Side-chain requirements of a nanobody against a halobacterial acetyltransferase

A site that mixes charged side chains, hydroxyl groups and exposed backbone poses a difficult chemical problem, because a binder must compensate for the water it strips from each polar group. The aminoglycoside 3-N-acetyltransferase from Halobacteria presented such a site to a 125-residue nanobody. All structures and binding outcomes described here were computational estimates, and none was measured.

The target sequence was: MSLSQDELRAGLRGLGLESGSRVVVHSSLSSLGRIEGGAETVVSALLDAVGSDGTVAVPAFTRYDEPYDPDESPSMTGAVTEALRRRDGAVRSPHPTKSIAVIGPDADALVADHAPANSIGPGSPLHRLLDRDGRVLLLGVDHTANSAIHVAERLANVSYRDQTAWTETTIDGSIESVEVNRVHCSRGFEVVRPLADHAGIVSRGEIGRANARLLDGHALLSVVVELLEADPGALLCSVPDCDRCQYARERIADTD

The starting nanobody was: EVQLLESGGGLVQPGGSLRLSCAASGRTDELNAMGWFRQAPGKGREFVATILWDVGTTYYGDSVKGRFTISRDNSKNTAYLQMNSLRAEDTAVYYCAAMRGVLDDVGDTDDVHYWGQGTQVTVSS

Folding the sequences together gives this model.
Amino acid sequence: MSLSQDELRAGLRGLGLESGSRVVVHSSLSSLGRIEGGAETVVSALLDAVGSDGTVAVPAFTRYDEPYDPDESPSMTGAVTEALRRRDGAVRSPHPTKSIAVIGPDADALVADHAPANSIGPGSPLHRLLDRDGRVLLLGVDHTANSAIHVAERLANVSYRDQTAWTETTIDGSIESVEVNRVHCSRGFEVVRPLADHAGIVSRGEIGRANARLLDGHALLSVVVELLEADPGALLCSVPDCDRCQYARERIADTD
Amino acid sequence: EVQLLESGGGLVQPGGSLRLSCAASGRTDELNAMGWFRQAPGKGREFVATILWDVGTTYYGDSVKGRFTISRDNSKNTAYLQMNSLRAEDTAVYYCAAMRGVLDDVGDTDDVHYWGQGTQVTVSS
């Protein structure tokens, strides 16, 4: 039995999306079960749920090992993100590895000036969306997919900084080398779940077969900043060989 | 919780072929990608191949591109790695990897959420 666009829209509306909503969506298409029309139908349902005055944004991240082309580079962050970025009317930010694709009246303002050194920090497209009363939708994924949490790392001014990597981008048909920031490990981010639940900022539901969470952006950032102010290592994963988290622990230890 | 079970390793002659399987069980509904890394003695884990679960897009490490093919069967939550034209340099323990959430980069071990136990592939005369 396949989920229709109308069923998806009803689920999204039941979760709390309204006309005029601004939302960044992290998703697993397969978690929803069978969808009539696949990822395109999910995009249509999202756009229908927020209406023509609303905004849908997705992380449309790309590889470091290939030149970024905002028109051509496929997203590696899921089928829904690839479908949205290909949709007529979508705009895509210029960050070579952490681009955001957006549909909505705010799209041009949201994607502008996405500096290579600021993938997901203060003033980045994701933060701009959250600053405009944006919400985070976790559609069949948990906080390990929630890129908004990286904004809170920067707002909390944790002593570990994003490392950098070299990549290539396309500007007017020419390939240029550029150094970009590289966000920290997200494997530990599900620690945010009980805090967000206790703060009362989560709307939960099922959409298709998926568990879905809709979170207020301002409140999410506040919860995570407060956590990091109490414990700057709170988001770091426990995987023994995680180079990014080892680096982060060293930076925290150096500033004590 | 996701468990990964690799199979299909073994001893093979240079130029031969093997097919690895990795079956995922448990909470598999949130997986974004599956793939393989390999570890030769005295070396770190090297990226072999990844397949994005929803769309089927595939990525390969430079050393295996053109010789290895990753595929998936979503109904069985299983990824497959067809390894052709095997060389002595392909000798390693092959680890199945599964990724949830958002990939920072394809081929980065820091994006892997779950590892399999590993299966030995040995290419020798």

Residues were numbered sequentially along each chain, without an antibody numbering scheme, and belong to the nanobody unless assigned to the target. Each mutant was built on and compared with the reference, the best design up to that point.

The G101A mutation was predicted to lower binding sharply. In CDR3, G101 had only grazed target T144 and A145, and with alanine no reliable bound arrangement was found. The position may have lacked room for a methyl group, or required a backbone conformation accessible mainly to glycine.

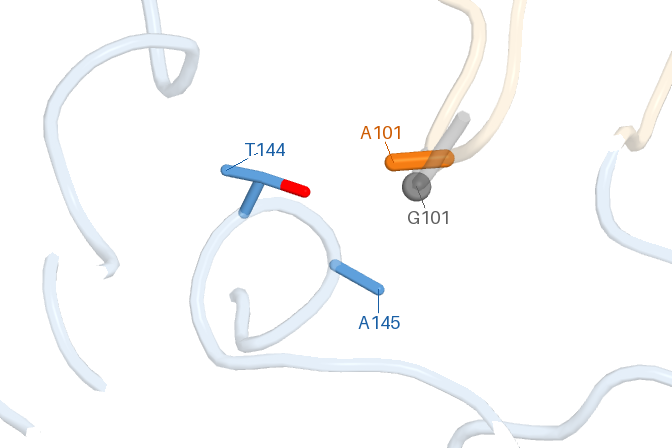
G101A is shown with the old side chain in gray, the new one in orange, and target T144 and A145 in blue. Each close-up shows one of several predicted models, with close polar atoms joined by dashes; the text follows the consensus of the predictions, so the two can differ.

The D108P/D110E mutant looked like a large step backward in predicted binding. In CDR3, D108 had formed a salt bridge with target R182, while D110 paired with target R244 and hydrogen-bonded to the surrounding loop. The mutant could not be placed with confidence. Proline removed a charge and constrained the backbone, and glutamate lengthened an acid's reach, so either could have been responsible.

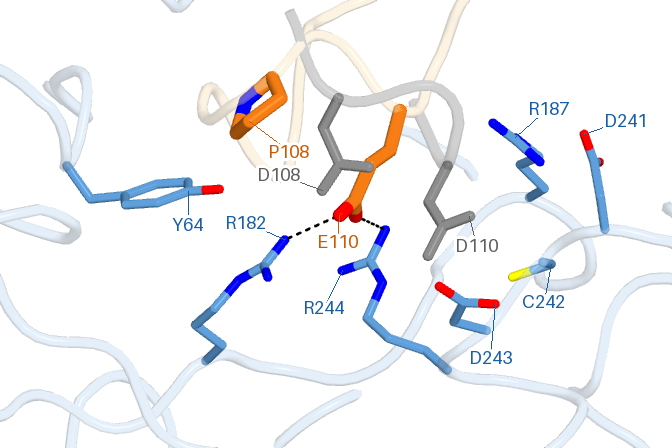
D108P/D110E is shown with target residues including R182, R187 and R244.

D29N/D54Q was flagged as probably binding much more loosely than the reference. In CDR1, N29 kept the backbone hydrogen bond to target S28 and added contacts with target S30 and S31. In CDR2, Q54 still bonded to target S30 but lost the aspartate's hydrogen bonds to the backbone of target L29 and S30. That loss was a plausible cause, although the mutations were not separated.

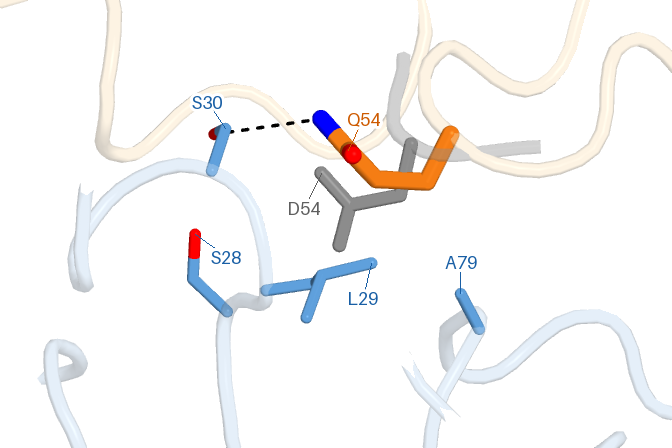
D54Q is shown with target S28, L29, S30 and A79.

For G101L/D105G, the computed result was a heavy loss of binding relative to the reference. D105 in CDR3 had rested against target Y64 and hydrogen-bonded to its backbone, and the mutant yielded no dependable complex. Given the result with alanine, leucine at position 101 might have been sufficient to cause this.

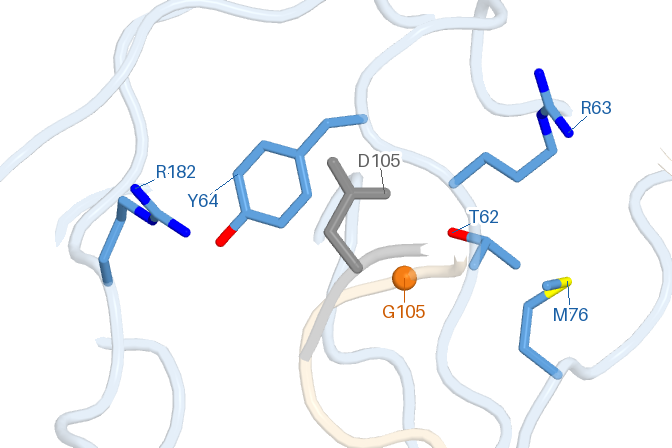
D105G is shown with target residues including R63, Y64 and M76.

When L31G was evaluated, the prediction was strongly unfavorable. L31 in CDR1 had made no persistent contact with the target, yet no convincing binding mode survived its replacement. The contacts did not explain this, though the leucine may have supported the loop's shape.

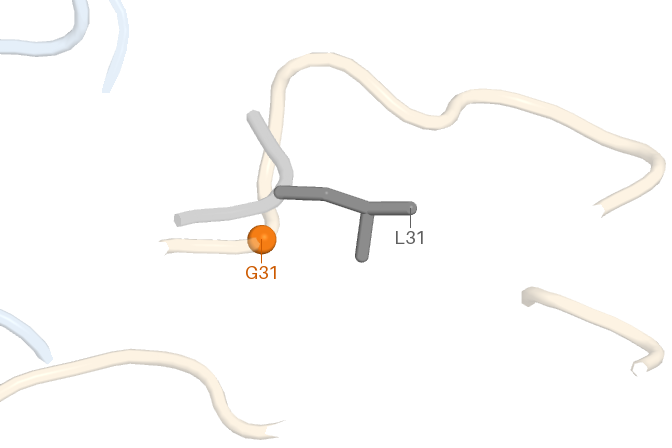
L31G is shown with no target residue near enough to be drawn.

D110Y/H113D made the modelled nanobody bind far worse. In CDR3, D110 had paired with target R244 and H113 had lain against target R187, whereas the mutant's placement was uncertain. A bulky, neutral tyrosine could not preserve the salt bridge, but the loss of the histidine may also have mattered.

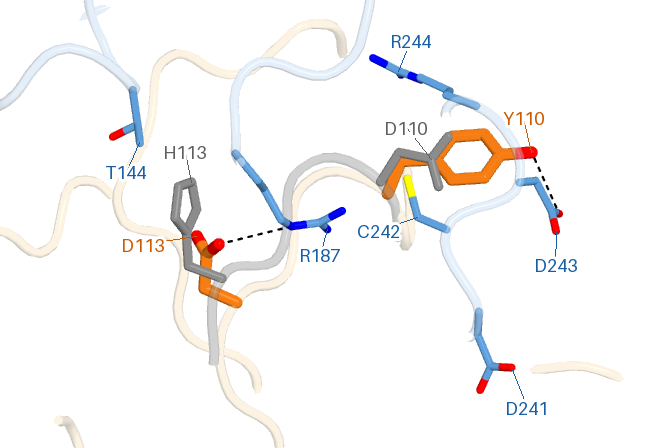
D110Y/H113D is shown with target residues including R187, C242 and R244.

With N32M/L103E, predicted binding went up, and this mutant became the reference. Both original residues had touched the target only lightly. M32 in CDR1 now packed against target S28, while E103 in CDR3 hydrogen-bonded to the side chain and backbone of target S147 and lay against target S186. A carboxylate probably suited these hydrogen-bond donors better than leucine had, although neither mutation was tested alone. Elsewhere, F47 and Y59 gained contacts with target R63 and M76, respectively, and V102 lost its packing against target F61 and A145.

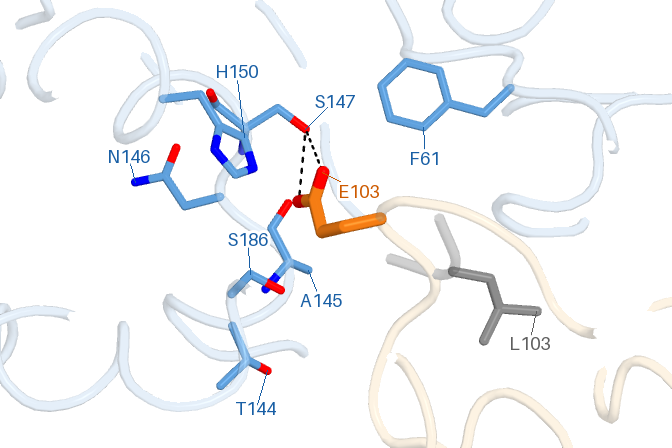
L103E is shown with target residues including F61, S147, H150 and S186.

The D54T/Y59S mutant appeared to be a major setback in the predictions, leaving no trustworthy bound structure. In CDR2, D54 had bonded to target L29 and S30, and Y59 had packed against target R63 and M76. Removal of the carboxylate, the aromatic ring or both could have loosened this loop's hold.

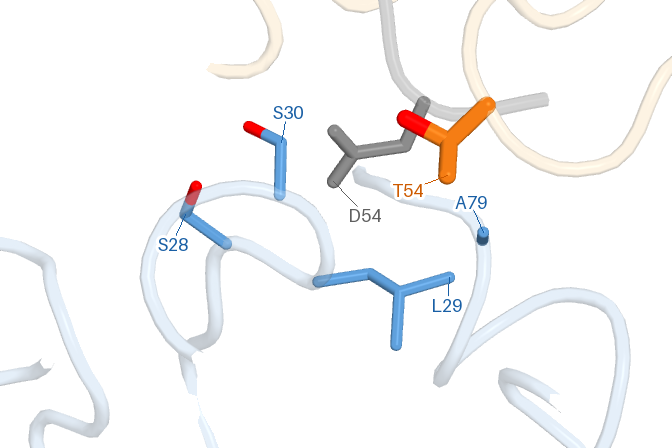
D54T is shown with target S28, L29, S30 and A79.

Y59P/G107S was judged a probably looser binder than the reference. P59 retained contact with target R63 but not M76, and S107 in CDR3 made no lasting contact where glycine had brushed target R63. That arginine also lost its packing with F47 and a salt bridge that D105 made in the reference, suggesting a disturbance beyond the mutated positions.

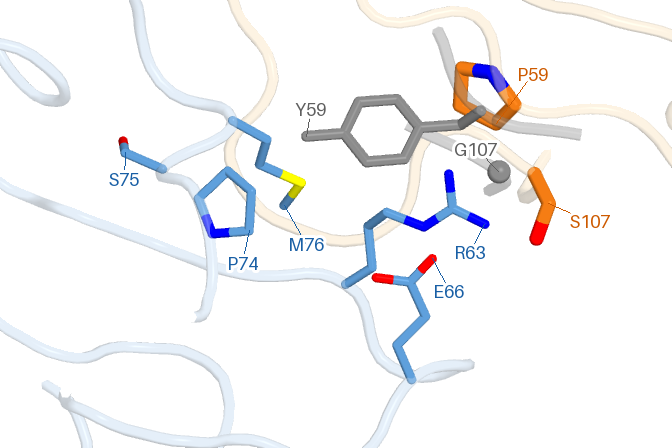
Y59P/G107S is shown with target residues including R63 and M76.

Modelled binding of the D104Y/D105T mutant fell far below that of the reference. D104 in CDR3 had formed salt bridges with target K98, R182 and R244, and D105 with target R63. No well-defined complex emerged, perhaps because neighboring acids were neutralized together on a basic surface, or because tyrosine was too large.

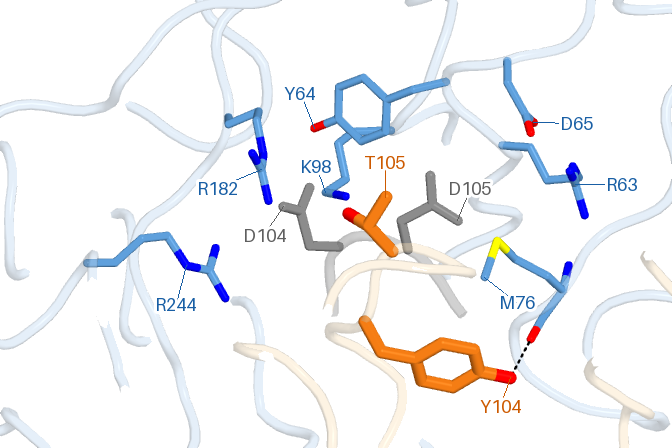
D104Y/D105T is shown with target residues including R63, K98, R182 and R244.

The computed effect of D54G on binding was unfavorable. Glycine gave up the hydrogen bonds to target L29 and S30 and only skimmed target A79. A new backbone bond from D29 to target S30 evidently did not compensate. This single mutation isolated the value of D54, whose short carboxylate seemed well matched to the target's backbone amides and serine hydroxyl.

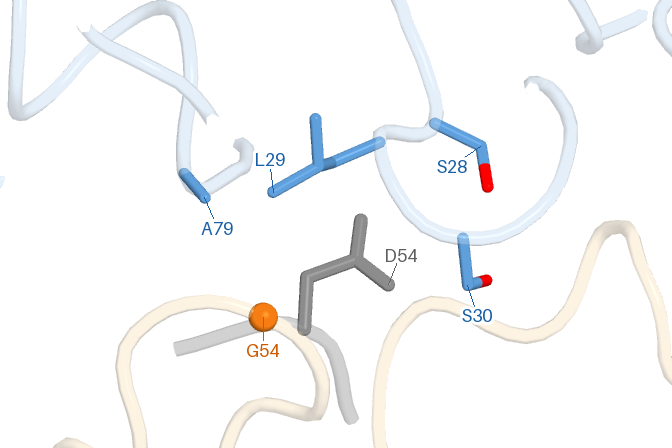
D54G is shown with target S28, L29, S30 and A79.

T57R made the nanobody bind better in the model and was carried into the reference. T57 in CDR2 had no stable target contact, whereas arginine packed against target P74, hydrogen-bonded to the backbone of target S75 and formed a salt bridge with target E82. Its length and positive charge probably recruited surface that threonine could not reach.

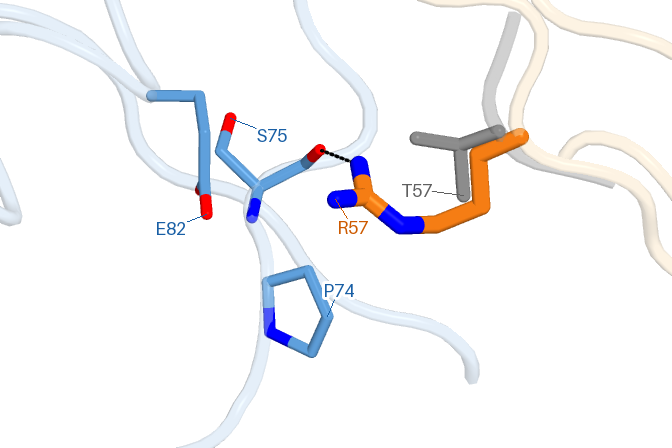
T57R is shown with target P74, S75 and E82.

Predicted binding rose with D104Q/G107D, which became the reference. Q104 exchanged the aspartate's salt bridges and contacts with target Y64 for hydrogen bonds to the backbone of target V183 and H184, a role suited to an amide that can both donate and accept. D107 formed a salt bridge with target R63, despite lying near the like charge of target D65. E103 also traded some packing for new contacts with target F61, K98 and H150. The gain could not be assigned to either mutation, but a charge at position 104 was dispensable in this combination.

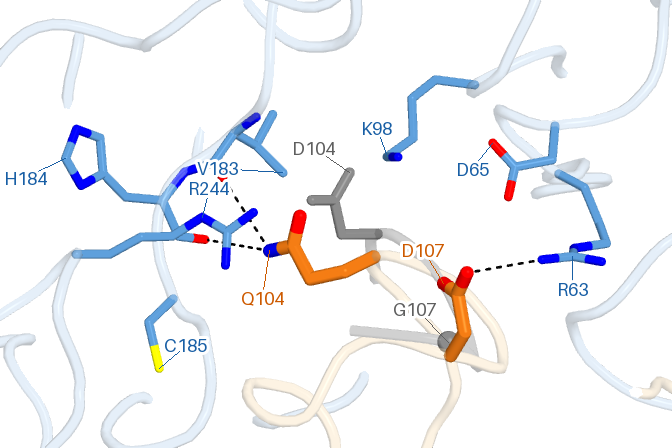
D104Q/G107D is shown with target residues including R63, D65, V183 and H184.

The D105E/D110G mutant looked far weaker in the calculations. E105 stayed against target Y64 but lost the bond to its backbone, and paired with target R182 instead of R63. G110 kept a backbone hydrogen bond to target R187 but surrendered the salt bridges to target R187 and R244. V106 also lost contact with target R63, and a new salt bridge from D111 to target R244 apparently fell short of offsetting these changes.

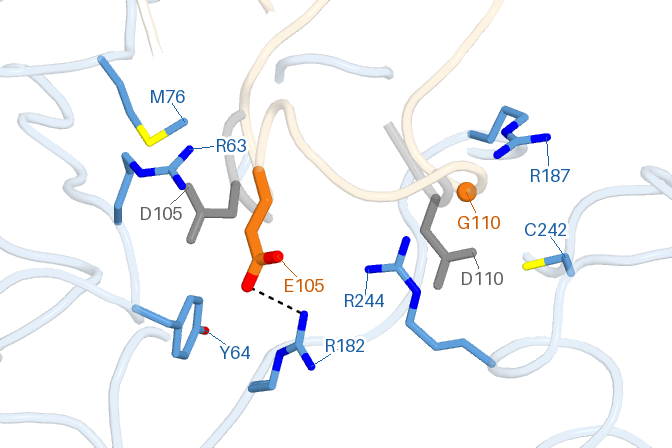
D105E/D110G is shown with target residues including R63, Y64, R182, R187 and R244.

The best design overall therefore carried N32M/T57R/L103E/D104Q/G107D. It had a confidently modelled interface and was predicted to bind far better than the starting nanobody.

Its sequence was: EVQLLESGGGLVQPGGSLRLSCAASGRTDELMAMGWFRQAPGKGREFVATILWDVGRTYYGDSVKGRFTISRDNSKNTAYLQMNSLRAEDTAVYYCAAMRGVEQDVDDTDDVHYWGQGTQVTVSS

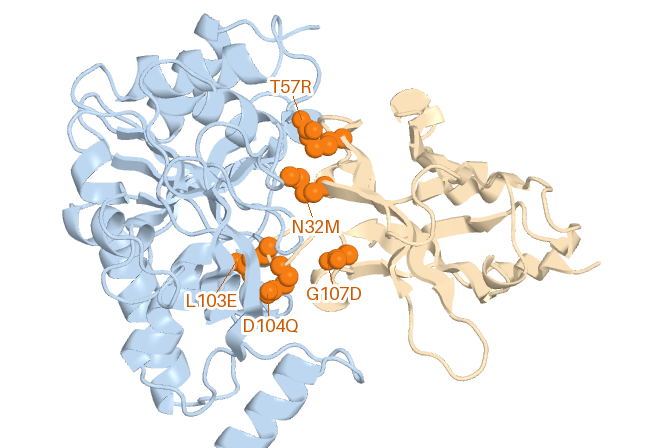
The final complex is shown with the target in pale blue, the nanobody in pale orange and the side chains that differ from the start as orange spheres.

Taken together, the predictions favored an acidic CDR3 with precisely placed charges: D105 and D107 facing target R63, and D108 and D110 facing the target's R182, R187 and R244 cluster. They also favored hydrogen-bonding side chains, with D54 at target L29 and S30, E103 among target S147, H150 and S186, and Q104 along the backbone of target V183 and H184. Packing came from M32, the aromatic Y59 and the long, basic R57, which retained only its contact with target P74 in the final model. The predictions argued most directly against enlarging G101 or reducing L31 or D54 to glycine. On the less certain evidence of paired mutations, they also disfavored replacing Y59, D105 or D110, even where an aspartate became a glutamate of the same charge.